A phenylalanine on a helix near the C-terminus of YabP, a sporulation protein from Eubacteriales, is the landmark of this binding site. Beside it lie strands that mix acidic and hydrophobic side chains. The binder is a nanobody, and both chains are numbered sequentially rather than by an antibody scheme. All structures and effects on binding described here are computed, not measured.

Target: MEEKVKKPHSLQLENRNGLKMTGVTDVEAFDEECVTVYTDYGCLSISGSALHIDELNIKNGVLQISGEVSALVYSSKKSKEKGFLKRVFGA

Starting nanobody: EVQLVESGGGLVQAGESLRLSCAASGSLDNLLYIGWYRQPPGKQREGVAAIKASGKINYAESVKGRFAISKANAKNTVYLQMNSLRPEDTAVYYCKVEKTKADYWGQGTQVTVSS

Folding the sequences together gives this model.
């Protein structure tokens, strides 16, 4: 019933070196150059270098990333989990 | 650090059912997913079923409709219900926990399905 209500989403980037986020509903893929996450407001691609996920709690929607951030790009088109499915189950 | 202990494997006849359990000890912080893999004789380990931290569940195509993954209320024990077993399901089954910085594997439990 209440699952149709979008969860509030925010992010705070300090010195392009620390990124704190709320409202994260899932993680699609990550490595040191890219972190891809889902929110109720779209899929977010985080690009940079030496990226590390310092904290992830999907129940609370919290994500903290350290490393140098060069781009934050939202997309309305939701991925069909191709990265996760390929990694776990193969092509 | 996470330790995983699988149980419930054994020898069964084709068409029968078996339920695997995976007990996780340690912290499940920074969890990405918990899942089951299997390694058939002479083949590479392959993914079977997974529950993401979001609660989303995915299966390998070869087991859809026959296998069901579930998680206990405490979320430290994961099950794999295997119905309508076939000889090709014979494998060592492994539980896996993937976190943002590390993967953890159990030691495996043998499932053998005779025709």
């Amino acid at each position: 019933m209440e699952e149709k209500v979008k969860k509030p989403h925010s992010l705070q980037l300090e010195n392009r070196n620390g990124l704190k986020m709320t409202g994260v509903t899932d993680v699609e893929a990550f490595d040191e150059e890219c972190v891809t996450v889902y929110t109720d407001y779209g899929c977010l691609s985080i690009s940079g270098s030496a990226l590390h996920i310092d904290e992830l709690n999907i129940k609370n929607g919290v994500l903290q990333i350290s490393g140098e951030v060069s781009a934050l790009v939202y997309s309305s088109k939701k991925s069909k989990e191709k990265g996760f499915l390929k990694r776990v189950f193969g092509a | 650090e996470v330790q995983l202990v699988e149980s419930g494997g054994g020898l069964v006849q084709a068409g029968e059912s078996l339920r695997l359990s995976c007990a996780a000890s340690g912290s499940l912080d920074n969890l990405l997913y918990i899942g089951w893999y299997r390694q058939p004789p002479g083949k590479q380990r392959e993914g079977v079923a997974a529950i993401k931290a979001s609660g989303k569940i995915n299966y390998a195509e070869s087991v859809k409709g026959r296998f069901a993954i579930s998680k206990a209320n405490a979320k430290n024990t994961v099950y794999l219900q295997m119905n309508s077993l076939r000889p090709e399901d014979t494998a060592v089954y492994y539980c896996k926990v993937e976190k943002t910085k590390a993967d953890y594997w159990g030691q495996g439990t043998q499932v053998t399905v005779s025709s």

Each trial is compared with the baseline, the best design up to that point. Swapped residues always belong to the binder.

## Trial 1

A53 in CDR2 rests against target I58, and E98 in CDR3 forms a salt bridge with target R87. What do A53→L and E98→S do together?

Result: Predicted affinity falls, and the model cannot place the binder reliably. Serine cannot keep the salt bridge, and leucine may crowd I58, but either swap could be responsible.

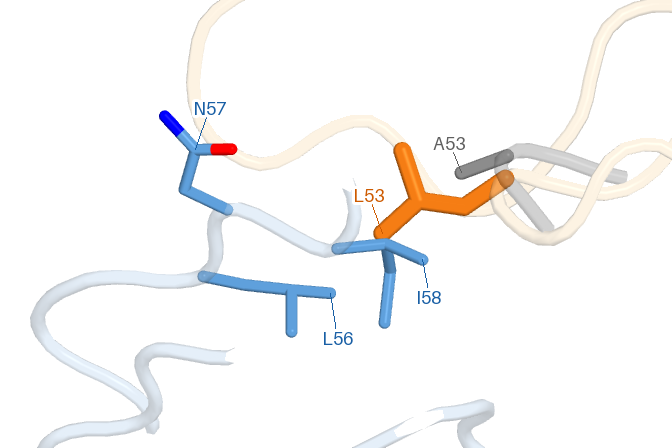
A53→L overlaid on the baseline pose near target L56 and I58, with the old side chain gray, the new one orange and target residues blue. The close-ups each come from a single predicted structure, whose polar contacts are dashed; a bond that most other predictions lack is treated as absent in the text.

## Trial 2

K52 in CDR2 pairs with target D26, lies against F84 and hydrogen-bonds to the V27 backbone. Y59 only grazes target F89, and D103 in CDR3 makes no lasting contact. How do K52→R, Y59→L and D103→S fare?

Result: Predicted affinity is much higher, and all three swaps enter the baseline. R52 stays against F84 and forms salt bridges with target D26, E28 and E81. Binder N58 gains contact with F84, while binder K56 loses its bridge to D26. L59 and S103 remain peripheral. Arginine's broad charged group plausibly suits this acidic cluster, although the trial does not isolate it.

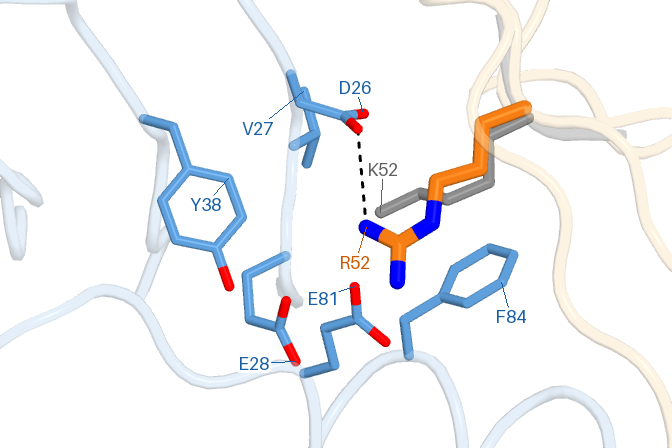
K52→R among target D26, E28, E81 and F84.

## Trial 3

L32 in CDR1 sits against target V27, F30 and L56. What follows from L32→Y?

Result: The predicted gain is large, and Y32 is kept. It retains V27 and F30, trades L56 for F84 and R87, and hydrogen-bonds to the E28 backbone. Binder K101 also settles against target D54, while N30 loses its backbone-to-backbone bond with target L56. Tyrosine probably succeeds because its ring spans the gap between strand and helix while its hydroxyl can satisfy a polar group.

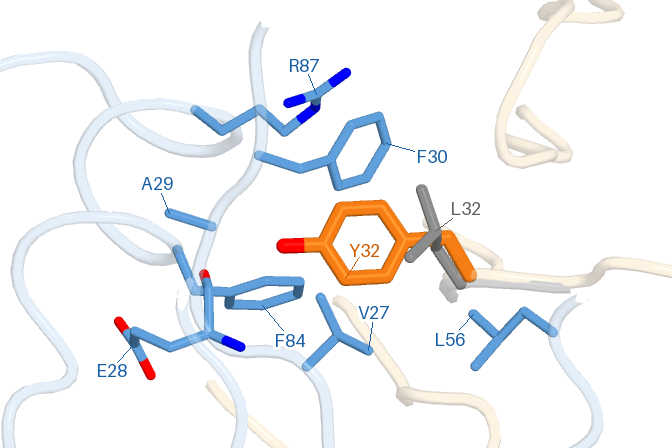
L32→Y with target V27, E28, F30, L56, F84 and R87.

## Trial 4

L59 in CDR2 just brushes target F89. Does L59→Y, restoring the starting residue, matter?

Result: Predicted affinity is essentially unchanged, and L59 stays. Tyrosine makes the same glancing contact, which suggests that this position contributed little in trial 2.

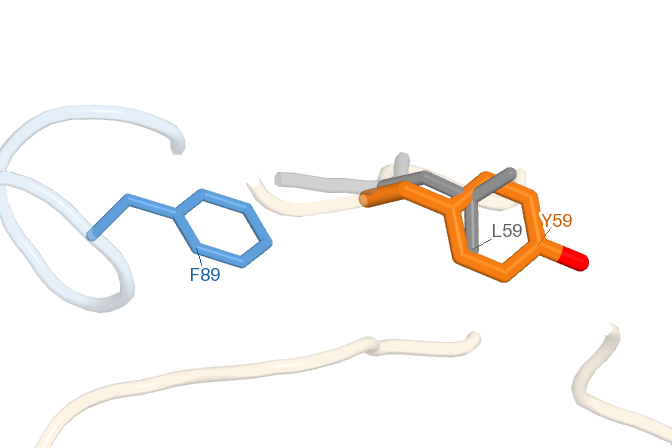
L59→Y beside target F89.

## Trial 5

N30 in CDR1 hydrogen-bonds to the backbone of target L56. In CDR2, S54 hydrogen-bonds to target D26 and K56 pairs with E81. What is the effect of N30→D, S54→L and K56→R?

Result: The variant is far less likely to bind, by the model, and has no dependable pose. Arginine preserves the positive charge, but aspartate lacks asparagine's side-chain hydrogen-bond donor and leucine lacks serine's hydroxyl. Either missing group could matter.

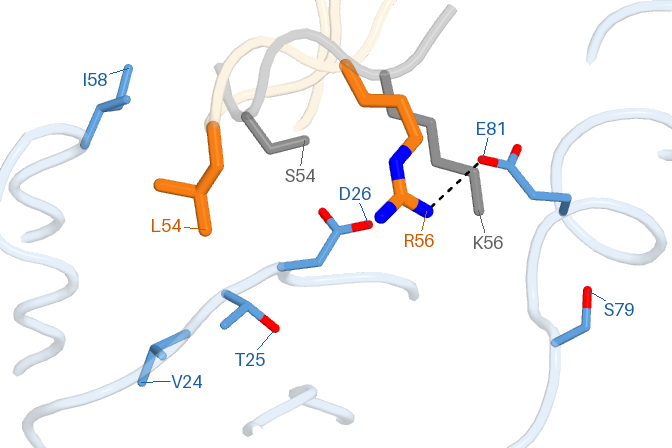
S54→L and K56→R near target T25, D26, I58 and E81.

## Trial 6

S54 both touches and hydrogen-bonds to target D26. What does S54→E do alone?

Result: Predicted affinity falls sharply, leaving the pose uncertain. Glutamate replaces a small donor with a longer, negative side chain beside an aspartate. Repulsion, crowding and the missing bond are all plausible causes.

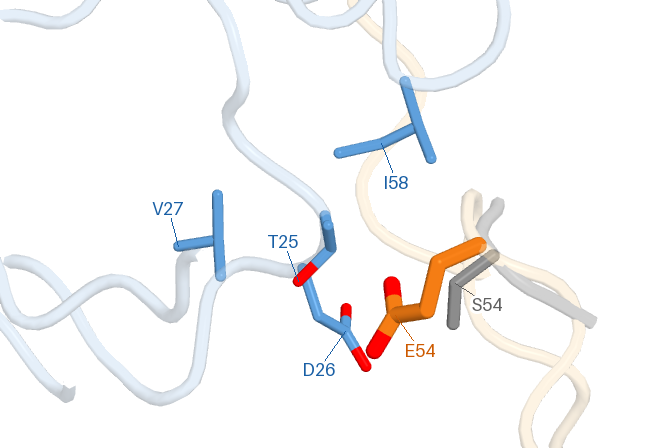
S54→E overlaid on the baseline pose near target T25, D26 and I58.

## Trial 7

L31 in CDR1 makes only marginal contact with target L56. How does L31→F compare?

Result: It underperforms badly in silico, with no trustworthy pose. Target contacts do not explain this. Leucine may instead support the loop that presents N30 and Y32.

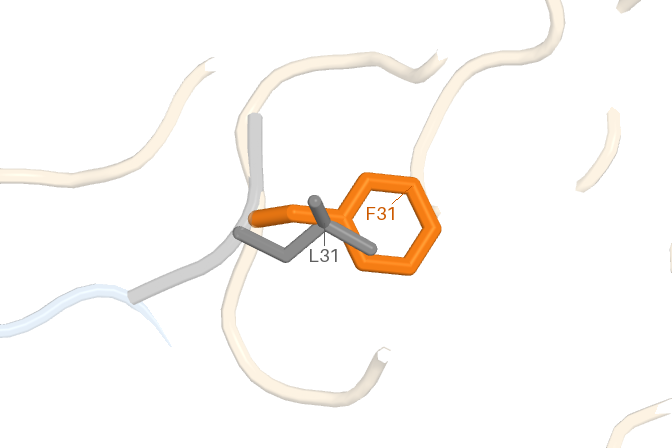
L31→F overlaid on the baseline pose, with no target residue close enough to draw.

## Trial 8

N30 bonds to the target L56 backbone, which L31 scarcely reaches. T100 in CDR3 rests on target I53 and L56 and hydrogen-bonds to the I53 backbone. What comes of N30→R, L31→V and T100→A?

Result: There is a large predicted loss, and no clear placement emerges. Alanine removes threonine's hydroxyl and some packing surface, while arginine may be too long for asparagine's bond. The swaps cannot be judged separately.

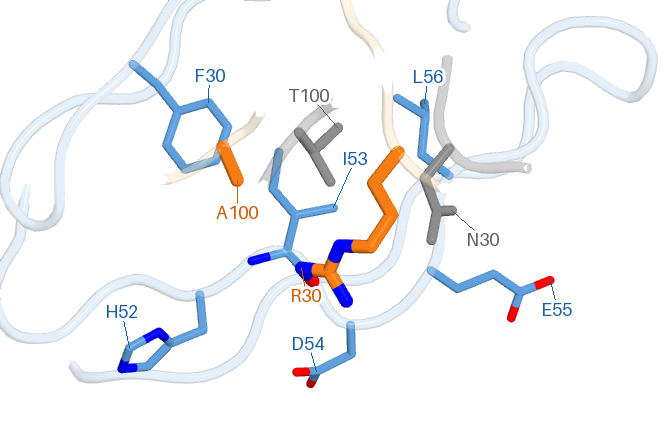
N30→R and T100→A near target I53, D54, E55 and L56.

## Trial 9

In the current baseline, R52 pairs with target D26 and E28, bonds to the V27 backbone and lies against F84. What happens with R52→F?

Result: Predicted affinity is far lower, and the model finds no convincing pose. A ring could in principle pack against F84, but it offers neither charge nor hydrogen bonds. The surrounding acids appear to need a positive partner.

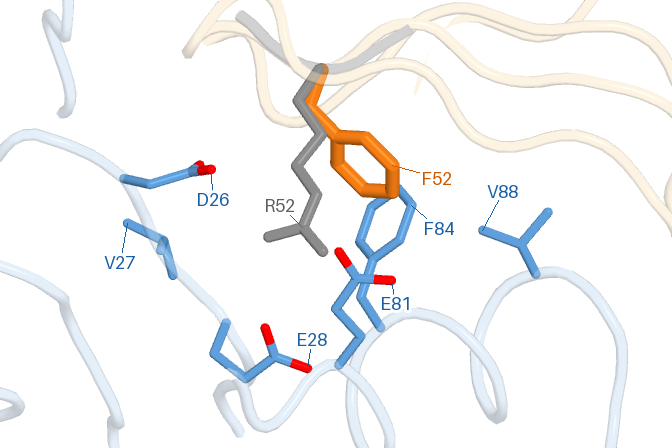
R52→F overlaid on the baseline pose among target D26, V27, E28, E81 and F84.

## Trial 10

A53 touches target I58, and S54 bonds to target D26. Where do A53→K and S54→N lead?

Result: Binding becomes much less likely, by the model, and the pose is unresolved. Asparagine can still donate a hydrogen bond, so a donor at 54 is not enough to sustain this pair. Both swaps add bulk to a turn that may have little room.

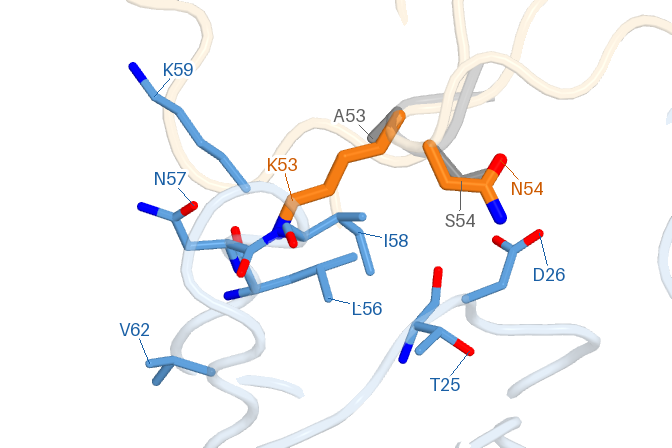
A53→K and S54→N overlaid on the baseline pose near target D26, I58 and K59.

## Trial 11

L31 hardly meets target L56. What does the polar swap L31→N bring?

Result: Predicted affinity drops steeply, with no reliable pose. Since both an aromatic and a polar replacement lose, leucine's particular shape and hydrophobicity may hold CDR1 in position.

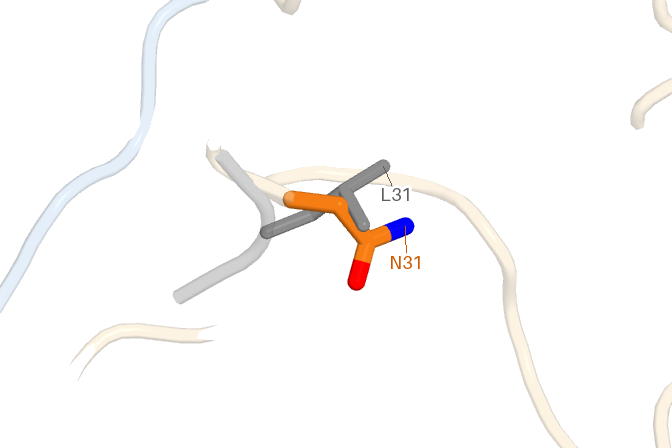
L31→N overlaid on the baseline pose, with no target residue within drawing range.

## Trial 12

I34 in CDR1 has no steady contact with the target. N58 in CDR2 hydrogen-bonds to target E81 and touches F84, L85 and F89. How do I34→T and N58→A perform?

Result: Predicted affinity rises, and both swaps join the baseline. A58 keeps F84 and F89 but gives up E81 and L85. Binder R52 now pairs with E81 in place of E28, and T34 still makes no lasting contact. Alanine may suit the aromatic surface and free E81 for arginine, though an indirect effect of T34 is also possible.

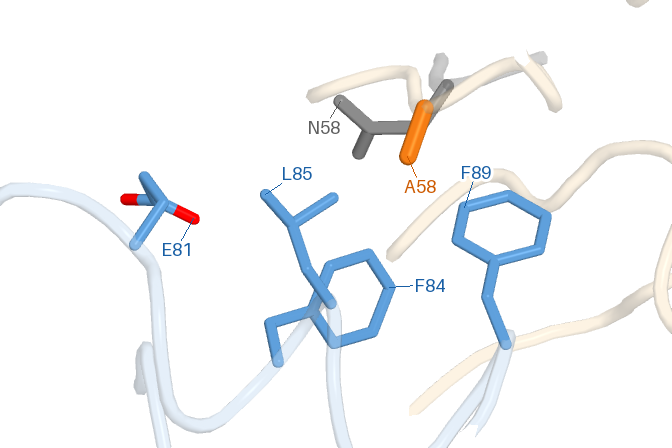
N58→A with target E81, F84, L85 and F89.

## Trial 13

N30 still bonds to the backbone of target L56, and L31 is barely in contact. What do N30→Q and L31→N yield?

Result: The pair underperforms by a wide margin in silico and cannot be placed with confidence. L31→N was already damaging alone, so this says little about glutamine at 30.

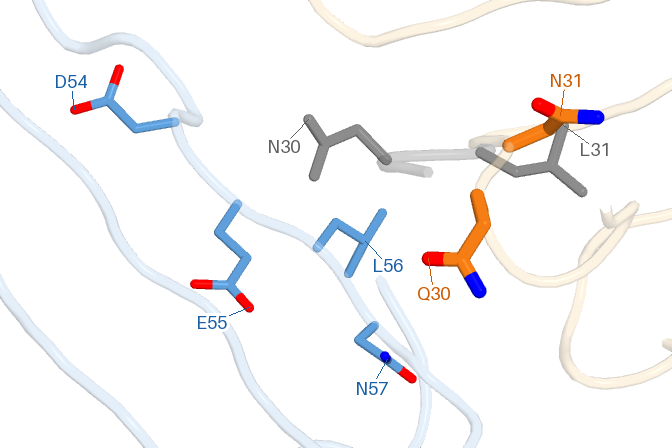
N30→Q and L31→N overlaid on the baseline pose near target D54, E55, L56 and N57.

## Trial 14

Y32 touches target V27, F30, F84 and R87 and bonds to the E28 backbone. L59 skims target F89, while T100 bonds to the I53 backbone and touches I53 and L56. What is the outcome of Y32→L, L59→Y and T100→V?

Result: Predicted affinity is much lower. L32 holds only target L56, and Y59 remains marginal. V100 keeps threonine's packing but loses its hydrogen bond, and binder R52 regains E28. Given trial 3, the missing tyrosine at 32 is the likeliest cause, perhaps compounded by valine.

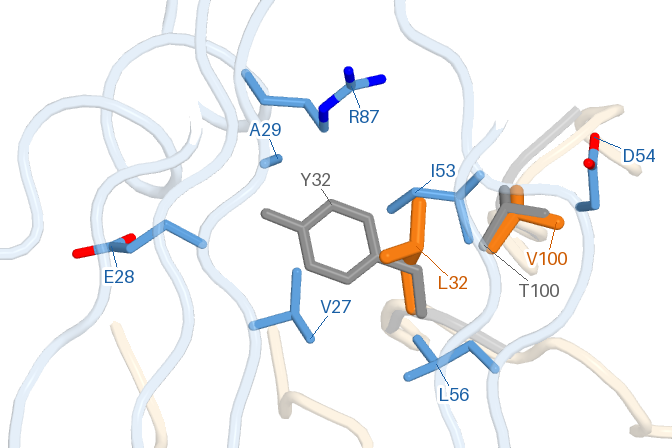
Y32→L and T100→V near target V27, E28, I53, L56 and R87.

## Trial 15

Y32 links the target's strand and helix, A58 meets target F84 and F89, and L59 grazes F89. What if Y32→L, A58→N and L59→Y restore their starting residues?

Result: A large predicted loss follows. L32 touches target V27, F30 and L56 but misses the helix and the E28 bond. N58 recovers E81 and L85 at the expense of F84, Y59 changes little, and binder A50 loses target V88. T100 is intact here, which strengthens the case against leucine at 32, although N58 may share the cost.

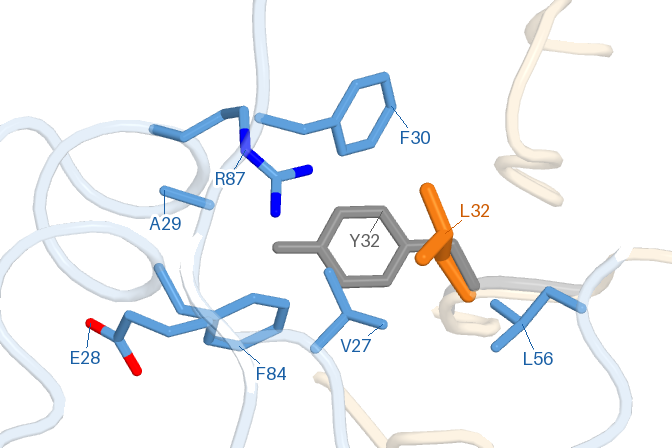
Y32→L with target V27, E28, F30, L56, F84 and R87.

## Trial 16

K56 now only brushes target D26 and E81. Y32 still spans strand and helix, and T100 bonds to the target I53 backbone. How do Y32→L, K56→I and T100→V compare?

Result: Predicted affinity falls a long way. L32 touches just target F30 and L56, and I56 grazes D26 and F84. V100 again packs without a hydrogen bond, and binder R52 loses its bond to the V27 backbone. Losing Y32 could explain much of this, so the effect of I56 remains unknown.

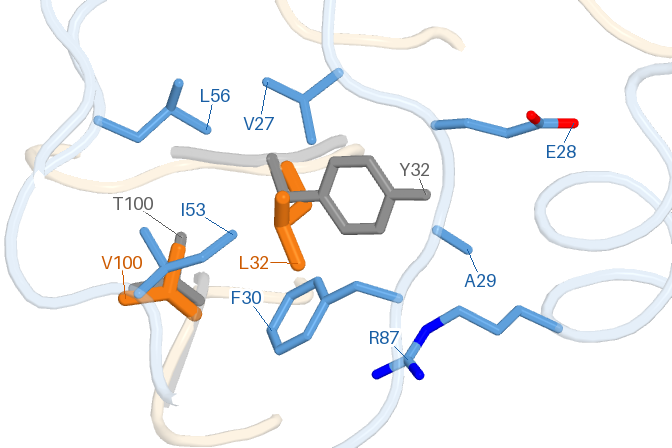
Y32→L and T100→V near target V27, F30, I53, L56 and R87.

## Trial 17

R52 pairs with target D26 and E81 and also engages V27 and F84. T100 sits on target I53 and L56. What do R52→H and T100→L do?

Result: The variant is much less likely to bind, by the model, and its pose is doubtful. Histidine is shorter than arginine and mostly neutral, so it probably cannot bridge the acids. Leucine also lacks the hydroxyl that threonine offers the I53 backbone.

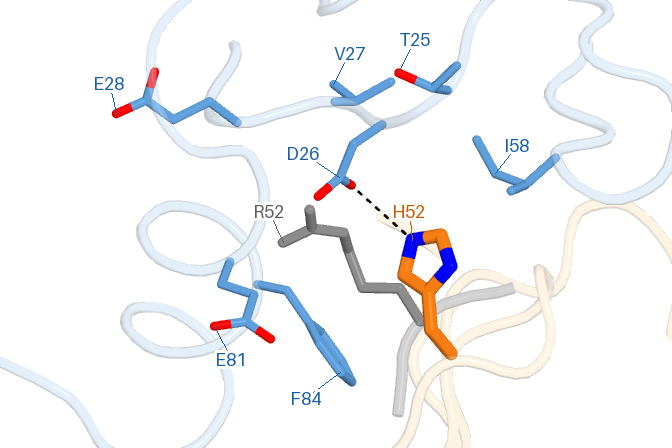
R52→H among target D26, V27, E28, E81 and F84.

## Trial 18

Y32 lies between target F30 and F84, S54 bonds to target D26, and T100 bonds to the I53 backbone. What is the effect of Y32→I, S54→P and T100→S?

Result: Predicted affinity is far lower, and no firm pose is found. Isoleucine lacks tyrosine's reach, while proline removes a donor and constrains the CDR2 turn. Serine keeps a hydroxyl at 100, but its own effect is hidden by the other swaps.

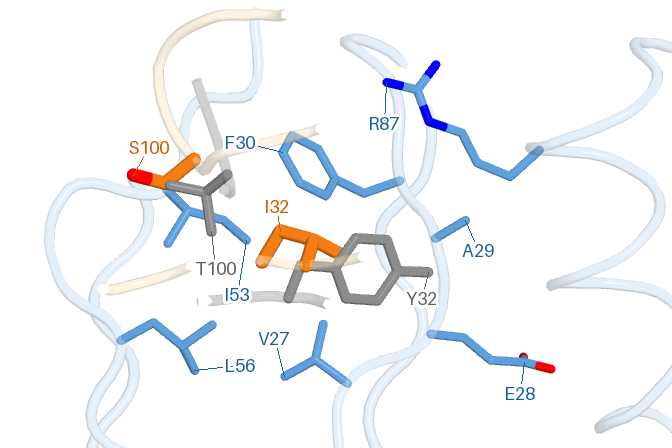
Y32→I and T100→S near target V27, E28, F30, I53, L56 and R87.

## What the target wants

The best design comes from trial 12 and carries L32→Y, I34→T, K52→R, N58→A, Y59→L and D103→S. Its predicted affinity is far higher than that of the start, and its interface is modelled with confidence.

Final nanobody: EVQLVESGGGLVQAGESLRLSCAASGSLDNLYYTGWYRQPPGKQREGVAAIRASGKIALAESVKGRFAISKANAKNTVYLQMNSLRPEDTAVYYCKVEKTKASYWGQGTQVTVSS

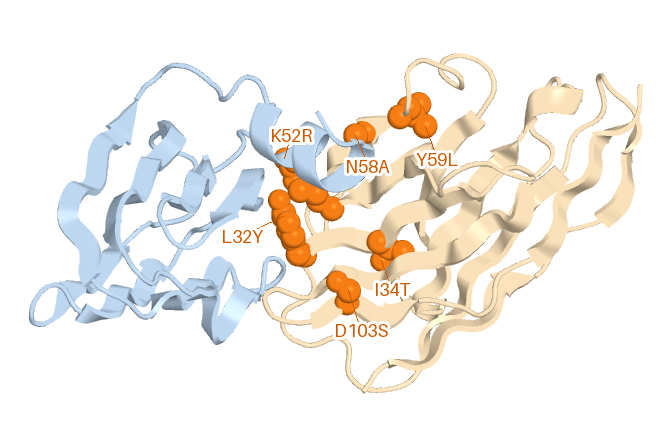
The final complex, with the target pale blue, the binder pale orange and the side chains that differ from the start as orange spheres.

The predictions favor a binder that grips the target's helix and strands together. The clearest preferences are tyrosine at binder 32, joining target V27, E28 and F30 to F84 and R87, and a long positive side chain at 52, where arginine reaches target D26 and E81 while lying against F84. Binder Y33, A50, A58 and A60 cover the helix's hydrophobic face of F84, V88 and F89.

Around this core, the favored design uses compact polar residues: N30 for the target L56 backbone, S54 for D26 and T100 for the I53 backbone. A53 fits against target I58, while E98 and K101 complement target R87 and D54. Evidence for most of these comes from combined swaps or modelled contacts alone. Position 59 accepts leucine or tyrosine.

The predictions argue against an aliphatic residue at 32, an uncharged ring at 52, glutamate at 54 and, less certainly, added bulk at 53 or 54. They also favor leaving L31 in place, even though it scarcely touches the target.